# Shaping an Antibody Interface on Ribosomal Protein uL18

The target is the bacterial large ribosomal subunit protein uL18, a small, strongly basic protein that binds 5S ribosomal RNA. The binder is an antibody Fv, a heavy and a light variable domain. Everything here, structures and outcomes alike, was computed by a model that predicts structure; nothing was measured at the bench.

Target sequence: MAQNVRKRRWLRRKKKTAKKLRASERTRLVVYRSSKHMYAQLVDSASGRTITSLSTRSPSIRAGLKSTKDVTAARRVGEAIAQLALERDIREVDFNRNGFVFTGRVQAVADGAREGGLRF

Starting binder, heavy chain then light chain: VH: QVQLVQSGAEVKKPGASVKVSCRASGYTFTQQEMSWVRQAPGQGLEWMGWIFPKFDFDDYSQKLQGRVTMTTDTSTNTVYMELRTLQSDDTAVYYCARLLNDVTGSGYDLSLDVWGQGTTVTVSS VL: DVVMTQSPLSLPVTLGQPASISCRSSQSLVNDYGYNNLNWFQQGPGQSPRRLIYKASNRASGVPDRFSGSGSGTDFTLKISRVEAEDVGVYYCMQGLQYPLTFGGGTKVEIK

Predicted structure:
């Protein structure tokens, strides 16, 4: 009885420590939503350094769009940031909604990033 | 030594516009967002919107959408807030405040860590 | 929008005595990473606001240790262990969980 409780407590501590380390090691996919644009960046969560970024201001994203402020544009941002991540061997990210409610354009970025091959 | 220094008091008539400046020093201007908050006489604090110089992104409270514009000048580390079509209930002290948004460690934490000294805008006929 | 409600609206205190201010939110302020996104500000007479507390319980730089924040989820408290004359003013809570940023109505602390 006592040995099983001690082993279970040890396993819980080990699991919690591993989760904390994985979170601190993951690249974050951070979003910004303005009235007219959508922006996504890959951030090294430990250092805070930006690895890369793009937005609906980019000509390659904006080409062929009717609007930069709709869910279609946001989905394209998600797909494109996923490609930039995969080029850098980043397959798992921590999606950071950055204080924006997870609906509409913010959700579309996440959907596009998953469709583009990122796991989160 | 982060400092936010605002332009001086303004007296305006209804229907006019006002443009308040906020000059930042002591940090990398383009790396942090800025908010504006106003306080009518004897009243509480009302958040107006934000601007991010890094991306030149801005958004505003629903109440003020269409009447307020925020811009930056990165050569002088200055944020401007312009409020148009002024009415008497726009009389307030207007504050700029640095919007700290830590997207690392804690994920995000929207906070107003440094405040300007305030700019009184009086709208009277 | 997240509604922030403070109590009391007015808090007369005796110098050297403790003070306690309550803030409630219309929804949990715990973010996706487990942190409470609640701030406390102090605004002295004729002054701009000054941040006292962030993440519910962390004192900002330069804030005396007589100020402490506590609470989680929807219920938060600011305590002043021994009120000093310089503590007079209006105290505001603010949520930083999501846009738009919203403030409580304020609590005026005054010496009786």
């Amino acid at each position: 009885m006592a040995q099983n409780v001690r082993k279970r407590r040890w396993l819980r501590r080990k699991k919690k420590t591993a989760k904390k380390l994985r979170a601190s090691e993951r690249t974050r996919l951070v979003v910004y939503r303005s009235s007219k644009h959508m922006y996504a960046q890959l951030v090294d969560s430990a250092s805070g350094r930006t690895i890369t970024s793009l937005s609906t201001r980019s000509p390659s994203i904006r080409a062929g769009l009717k609007s930069t402020k709709d869910v279609t544009a946001a989905r394209r941002v998600g797909e494109a940031i996923a490609q930039l991540a995969l080029e850098r061997d980043i397959r798992e990210v921590d999606f950071n909604r950055n204080g924006f409610v997870f609906t509409g354009r913010v959700q579309a970025v996440a959907d596009g990033a998953r469709e583009g091959g990122l796991r989160f | 030594q982060v400092q936010l220094v605002q332009s001086g008091a303004e007296v305006k008539k209804p229907g006019a516009s006002v443009k308040v400046s906020c000059r930042a020093s002591g940090y990398t201007f383009t790396q942090q967002e800025m908010s504006w908050v106003r306080q009518a006489p004897g009243q509480g604090l009302e958040w107006m919107g934000w601007i991010f110089p890094k991306f030149d992104f801005d958004d505003y409270s629903q109440k003020l959408q269409g009447r307020v514009t925020m811009t930056t000048d990165t050569s002088t580390n200055t944020v401007y807030m312009e409020l148009r079509t002024l009415q008497s209930d726009d009389t307030a002290v207007y504050y700029c405040a640095r919007l700290l948004n830590d997207v690392t460690g804690s994920g995000y934490d929207l906070s107003l860590d440094v405040w300007g000294q305030g700019t009184t805008v009086t709208v009277s006929s | 929008d997240v509604v922030m409600t403070q109590s009391p609206l007015s808090l007369p205190v005796t110098l050297g005595q403790p003070a306690s201010i309550s803030c409630r939110s219309s929804q949990s302020l715990v973010n996706d990473y487990g942190y409470n996104n609640l701030n406390w500000f102090q605004q002295g007479p004729g002054q701009s606001p000054r941040r006292l507390i962030y993440k519910a319980s962390n004192r900002a730089s330069g804030v005396p240790d007589r100020f402490s924040g506590s609470g989680s989820g929807t219920d938060f408290t600011l305590k002043i262990s021994r009120v000093e004359a310089e503590d007079v003013g209006v105290y505001y809570c603010m949520q930083g969980l999501q846009y738009p940023l919203t403030f409580g109505g304020g609590t005026k602390v005054e010496i009786k």

Residues are numbered sequentially along each chain, not by an antibody numbering scheme. In the starting model, the second heavy loop (CDR-H2) lay over target Tyr32 and Tyr39, with heavy Phe52, Phe55 and Phe57 packed there and heavy Asp56 and Asp59 near target Arg57 and Ser35. The third heavy loop (CDR-H3) ran past target Arg28 and Val30 to Asn96, Arg97 and Asn98. The light chain covered the far side, where light Asp32 paired with target Arg97, light Tyr33 met target Asp94, and light Tyr99 sat by target Gly99 and Phe100. Each mutant below was compared with the parent sequence, meaning the best design up to that point.

1. For binding to the target, heavy Tyr108Asp together with light Tyr99Pro was predicted to be very harmful, and the parent sequence stayed as it was. Heavy Tyr108, in CDR-H3, had hydrogen-bonded to target Arg97 and packed across Arg97, Asn98 and Gly99. Light Tyr99, in CDR-L3, had shared a backbone-to-backbone hydrogen bond with target Gly99 and packed on Gly99 and Phe100. The model could not place the mutant reliably, so its new contacts are unknown. Aspartate has no aromatic ring to lay over that stretch, which may be part of the reason, but the two substitutions were not separated.

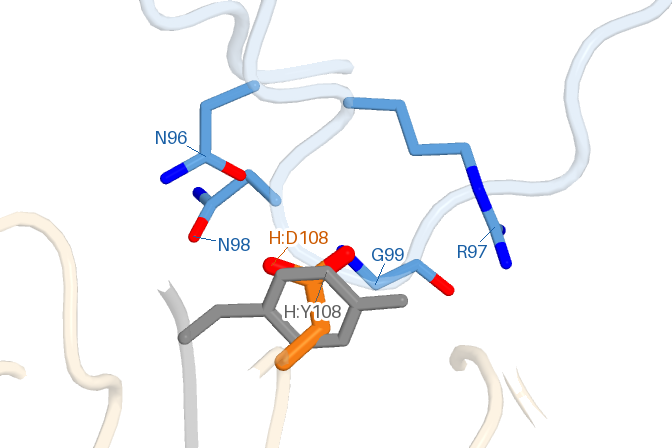
Heavy Tyr108Asp beside target Asn96, Arg97, Asn98 and Gly99, with the old side chain in gray, the new one in orange and the target's residues in blue. Each close-up shows one of several predicted models, with close polar atoms joined by dashes; the discussion ignores those that don't recur across predictions.

2. The predicted outcome for heavy Phe57Leu with heavy Asn101Tyr was a large loss of affinity, so neither substitution was kept. Heavy Phe57, in CDR-H2, had the broadest packing of any binder residue, touching target Tyr32, Ser34, His37, Met38, Tyr39 and Arg57. Heavy Asn101, in CDR-H3, had hydrogen-bonded to target Asn98. No dependable pose emerged for the mutant. Tyrosine is much bulkier than asparagine and may have fitted poorly at 101, though the leucine could equally have been at fault.

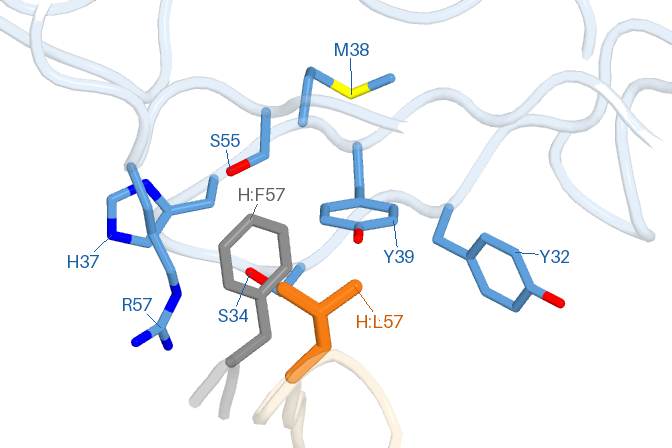
Heavy Phe57Leu and the target residues around it, including Tyr32, His37, Tyr39 and Arg57.

3. The binder was altered by heavy Phe55Ala and heavy Asn101Gln, and its modelled grip on the target was greatly loosened. The parent sequence was retained. Heavy Phe55, in CDR-H2, had packed on target Tyr32 and Tyr39, while heavy Asn101 again supplied the hydrogen bond to target Asn98. The mutant's placement was too uncertain to read contacts from. Alanine removes nearly all of the oily side chain at 55, a plausible cause, but the change at 101 came with it.

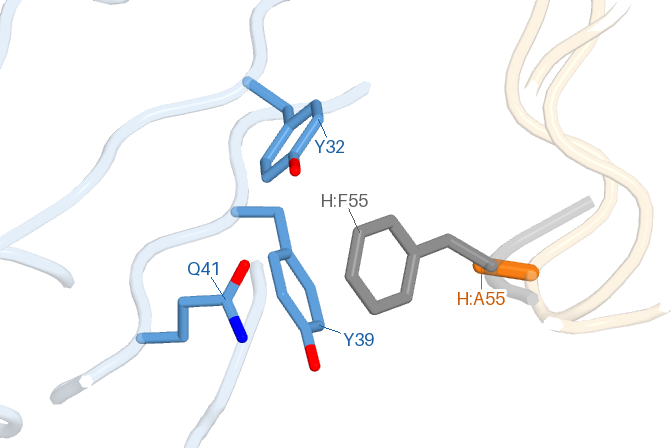
Heavy Phe55Ala near target Tyr32, Tyr39 and Gln41, with the mutant laid onto the earlier design's pose.

4. Binding to the target was examined for the light Tyr33Trp mutant, and the computed result was a loss relative to the parent sequence, which was left unchanged. Light Tyr33, in CDR-L1, had hydrogen-bonded to target Asp94 and packed on Asp94 and Asn96. The tryptophan held no lasting contact with the target. Elsewhere, light Asp32 lost its salt bridge with target Arg97, heavy Val103 its backbone hydrogen bond to target Arg28, and heavy Asp59 its packing on target Ser35. Tryptophan is larger than tyrosine and lacks its hydroxyl, so it was probably a poor match for this polar spot. With only one substitution made, the loss belongs to it.

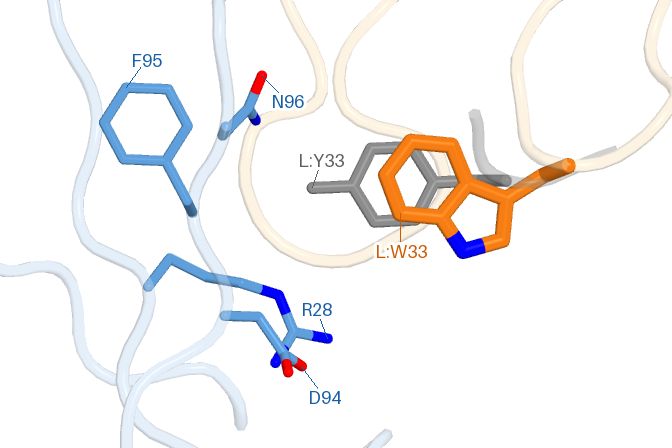
Light Tyr33Trp beside target Arg28, Asp94, Phe95 and Asn96.

5. The predicted affinity class for heavy Phe52Leu with light Tyr99Phe was badly compromised, and the parent sequence carried on without them. Heavy Phe52, in CDR-H2, had packed on target Tyr32. Light Tyr99 had its backbone pairing with target Gly99 and its packing on Gly99 and Phe100. The model offered no pose worth interpreting. The contacts do not explain so large a drop: leucine is still oily, and phenylalanine differs from tyrosine only by a hydroxyl that had no recorded hydrogen bond.

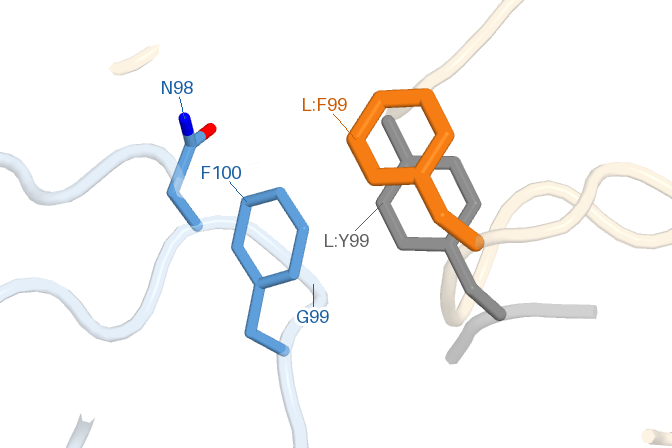
Light Tyr99Phe near target Asn98, Gly99 and Phe100.

6. In silico, the affinity of the mutant with heavy Phe57Tyr and heavy Gly107Leu declined relative to the parent sequence, which remained in place. Tyr57 kept its packing on target Tyr32 and Tyr39 but gave up Ser34, His37, Met38 and Arg57. Gly107, in CDR-H3, had made a backbone hydrogen bond to target Asn96; Leu107 had only a glancing contact with target Arg28. Heavy Val103 gained packing on target Val43, while heavy Phe55 lost Tyr32, heavy Asp59 lost Ser35 and light Asp32 lost its salt bridge with Arg97. Leucine put a large oily side chain where there had been none, which may have sat badly, but neither substitution was tested alone here.

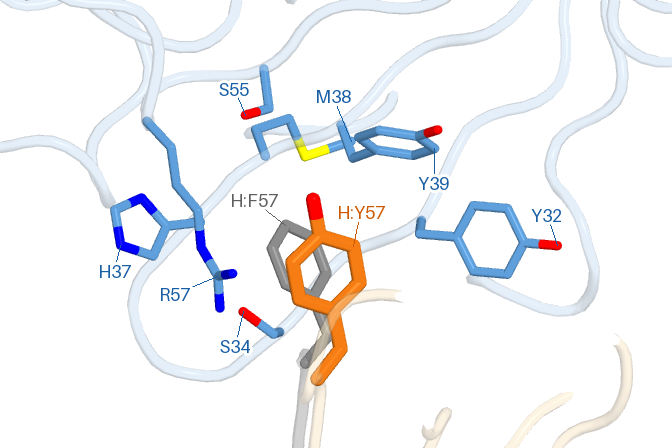
Heavy Phe57Tyr among target residues including Tyr32, Ser34, Tyr39 and Arg57.

7. For binding to the target, heavy Phe57Thr on its own was predicted to be inconsequential, and it was not carried forward. The wide packing of Phe57 shrank to contacts with target Ser34 and Tyr39, and the threonine added a hydrogen bond to Ser34. That polar contact may have made up for the lost oily surface. Since this was a single substitution, it suggests that a large ring at 57 was not essential.

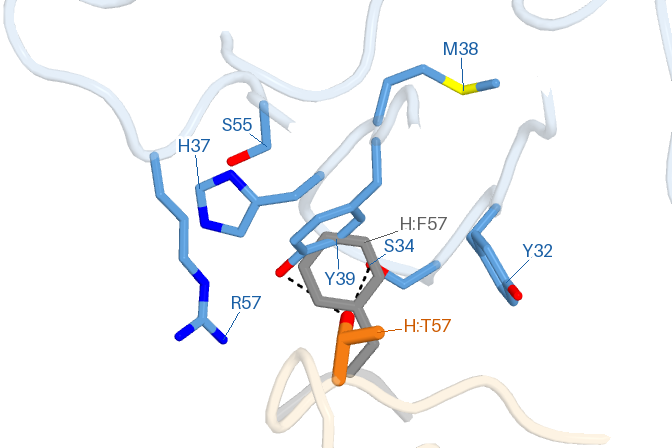
Heavy Phe57Thr and nearby target residues, including Ser34, Tyr39 and Arg57.

8. The predicted outcome for heavy Phe52Pro with heavy Val103Gly was a large loss of affinity, and the parent sequence was unaffected. Phe52 had packed on target Tyr32. Val103, in CDR-H3, had packed on target Val30 and made a backbone hydrogen bond to target Arg28. The mutant could not be positioned with any confidence. Glycine has no side chain to set against Val30, a likely contributor, though the proline may have mattered as much.

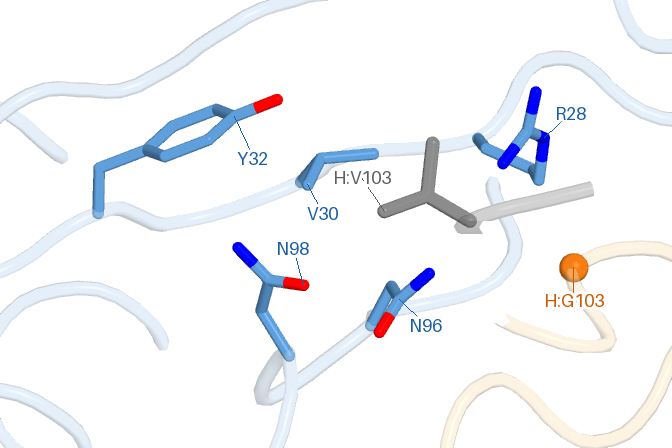
Heavy Val103Gly near target Arg28, Val30, Tyr32, Asn96 and Asn98.

9. The binder was altered by light Leu97His, and its modelled grip on the target was thereby tightened. The substitution joined the parent sequence. Leu97, in CDR-L3, had only grazed target Arg97 and Gly99. His97 made two hydrogen bonds to Arg97, one of them from its backbone, although light Asp32 lost its salt bridge with the same arginine. A polar side chain probably suits the neighbourhood of a charged arginine better than an oily one, and here the gain can be credited to a single substitution.

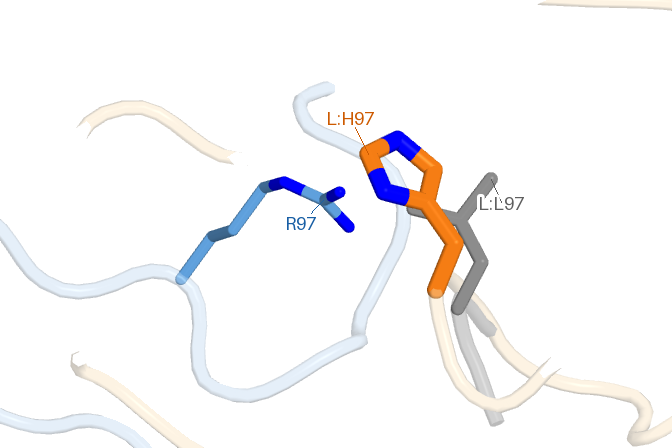
Light Leu97His beside target Arg97.

10. Binding to the target was examined for the mutant with heavy Glu33Met and heavy Gly107Thr, and the predicted result was parity with the parent sequence, so neither was adopted. Position 33, in CDR-H1, made only slight contact with target Tyr32 before and after. Thr107 lost the backbone hydrogen bond to target Asn96 and found no stable partner. Heavy Lys54 gained a hydrogen bond to target Thr50, while heavy Tyr108 lost packing on Gly99 and light Tyr33 lost packing on Arg28 and Asp94. The new Lys54 bond may have offset some of this, but the contacts alone do not settle why the balance came out even.

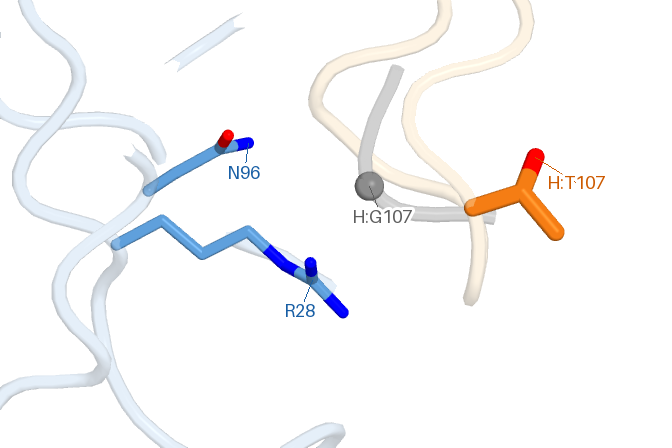
Heavy Gly107Thr with target Arg28 and Asn96.

11. The predicted affinity class for heavy Phe52Leu with heavy Asn101Gln was compromised, and the parent sequence kept its phenylalanine and asparagine. Leu52 still packed on target Tyr32. Gln101 exchanged the hydrogen bond to target Asn98 for one to Tyr32. Heavy Glu33 and Trp50 gained packing on Tyr32, and the side chain of heavy Asp59 reached the backbone of target Ser35. Against that, heavy Phe55 lost Tyr32, heavy Phe57 lost target Arg57, and heavy Asp58 lost a backbone pairing with Ser35. Losing the Asn98 bond may have counted, but the pair was not split.

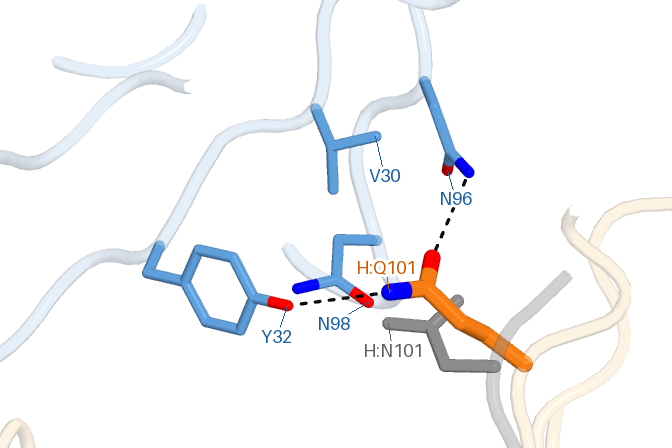
Heavy Asn101Gln near target Val30, Tyr32, Asn96 and Asn98, with the old binder laid onto the new pose.

12. In silico, the affinity of the mutant with heavy Phe55Leu and heavy Phe57Ala improved over the parent sequence, and both substitutions were carried forward. Leu55 kept its packing on target Tyr32 but not on Tyr39, while Ala57 kept only Tyr39. Around them, heavy Asp56 formed a salt bridge with target Arg57, the side chain of Asp59 hydrogen-bonded to the backbone of Ser35, and heavy Trp50 shifted its packing from Phe100 to Tyr32. Asp58 lost its backbone pairing with Ser35, and light His97 lost its backbone hydrogen bond to Arg97. The new pairing of opposite charges at Asp56 is a reasonable explanation, though credit cannot be divided between the two substitutions.

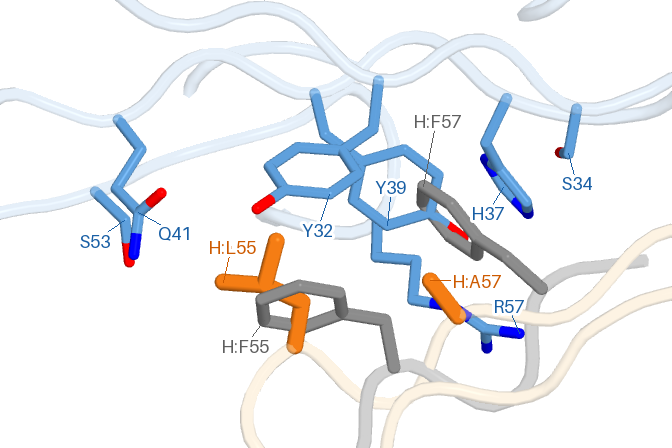
Heavy Phe57Ala and Phe55Leu among target residues including Tyr32, Tyr39 and Arg57.

13. For binding to the target, heavy Glu33Met together with heavy Tyr108Trp was predicted to be beneficial, and both entered the parent sequence. Met33 touched target Tyr32 as lightly as glutamate had. Trp108 lost the hydrogen bond to target Arg97 but still packed on Arg97, Asn98 and Gly99. Light Tyr33 gained packing on Asn96, and light Gln98 gained packing on Val101. Tryptophan's larger aromatic surface may have helped, yet a share for Met33 cannot be ruled out.

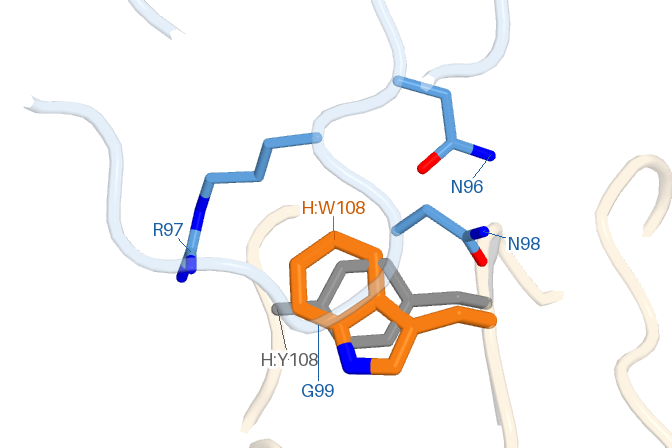
Heavy Tyr108Trp beside target Asn96, Arg97, Asn98 and Gly99.

14. The predicted outcome for heavy Met33Ser with heavy Asp56Ile was a large loss of affinity, and the parent sequence stood. Met33 had made only its light contact with target Tyr32. Asp56 had held target Arg57 twice, through a backbone hydrogen bond and a salt bridge. The mutant had no pose firm enough to describe. Isoleucine carries no charge and cannot form that salt bridge, which probably hurt, although the serine was not tested apart from it.

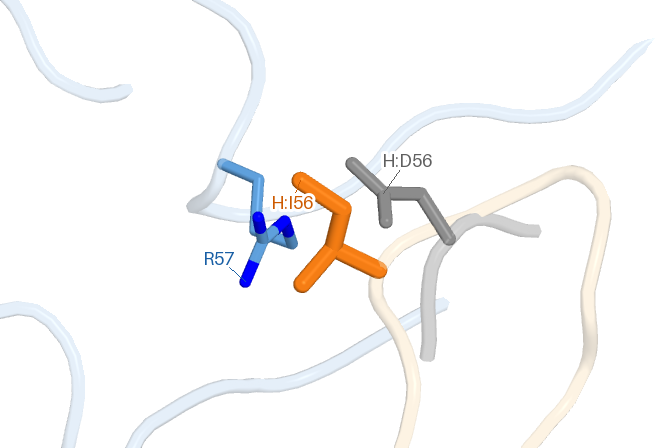
Heavy Asp56Ile near target Arg57, with the mutant laid onto the earlier design's pose.

The best design overall was therefore the mutant from the thirteenth paragraph, predicted to bind far better than the start. It carried heavy Glu33Met, Phe55Leu, Phe57Ala and Tyr108Trp, and light Leu97His.

Final binder, heavy chain then light chain: VH: QVQLVQSGAEVKKPGASVKVSCRASGYTFTQQMMSWVRQAPGQGLEWMGWIFPKLDADDYSQKLQGRVTMTTDTSTNTVYMELRTLQSDDTAVYYCARLLNDVTGSGWDLSLDVWGQGTTVTVSS VL: DVVMTQSPLSLPVTLGQPASISCRSSQSLVNDYGYNNLNWFQQGPGQSPRRLIYKASNRASGVPDRFSGSGSGTDFTLKISRVEAEDVGVYYCMQGHQYPLTFGGGTKVEIK

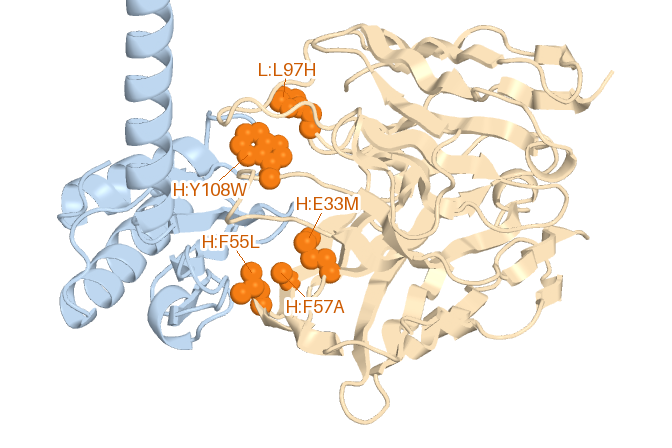
The whole final complex, with the target in pale blue, the binder in pale orange and the side chains that differ from the start as orange spheres.

What does this face of uL18 want from a binder? The predictions favor a moderate oily patch in CDR-H2 over target Tyr32 and Tyr39. Phenylalanine at heavy 52 is the safest choice, since every mutant that replaced it fared worse, though always alongside another substitution. Leucine served at 55, where alanine appeared in a failed pair. Position 57 does not need a large side chain: threonine alone held level, and alanine was part of a gain.

Beside that patch, an acidic residue at heavy 56 suits target Arg57, and an oily one there is best avoided. In CDR-H3, the predictions favor valine at 103, asparagine at 101 and a broad aromatic at 108 over target Arg97, Asn98 and Gly99, while a small acidic residue at 108 is a poor bet. Glycine at 107 looks prudent, with threonine tolerated in one pair and leucine present in a losing one.

On the light chain, tyrosine at 33 has the clearest support, because tryptophan alone weakened the prediction. Tyrosine at 99 also looks worth keeping, though both its replacements were tested in pairs. Histidine at 97 helped by itself when introduced, yet it was not among the main contacts of the final model, where light Asp32 again paired with target Arg97. Its lasting role is less certain than its first effect.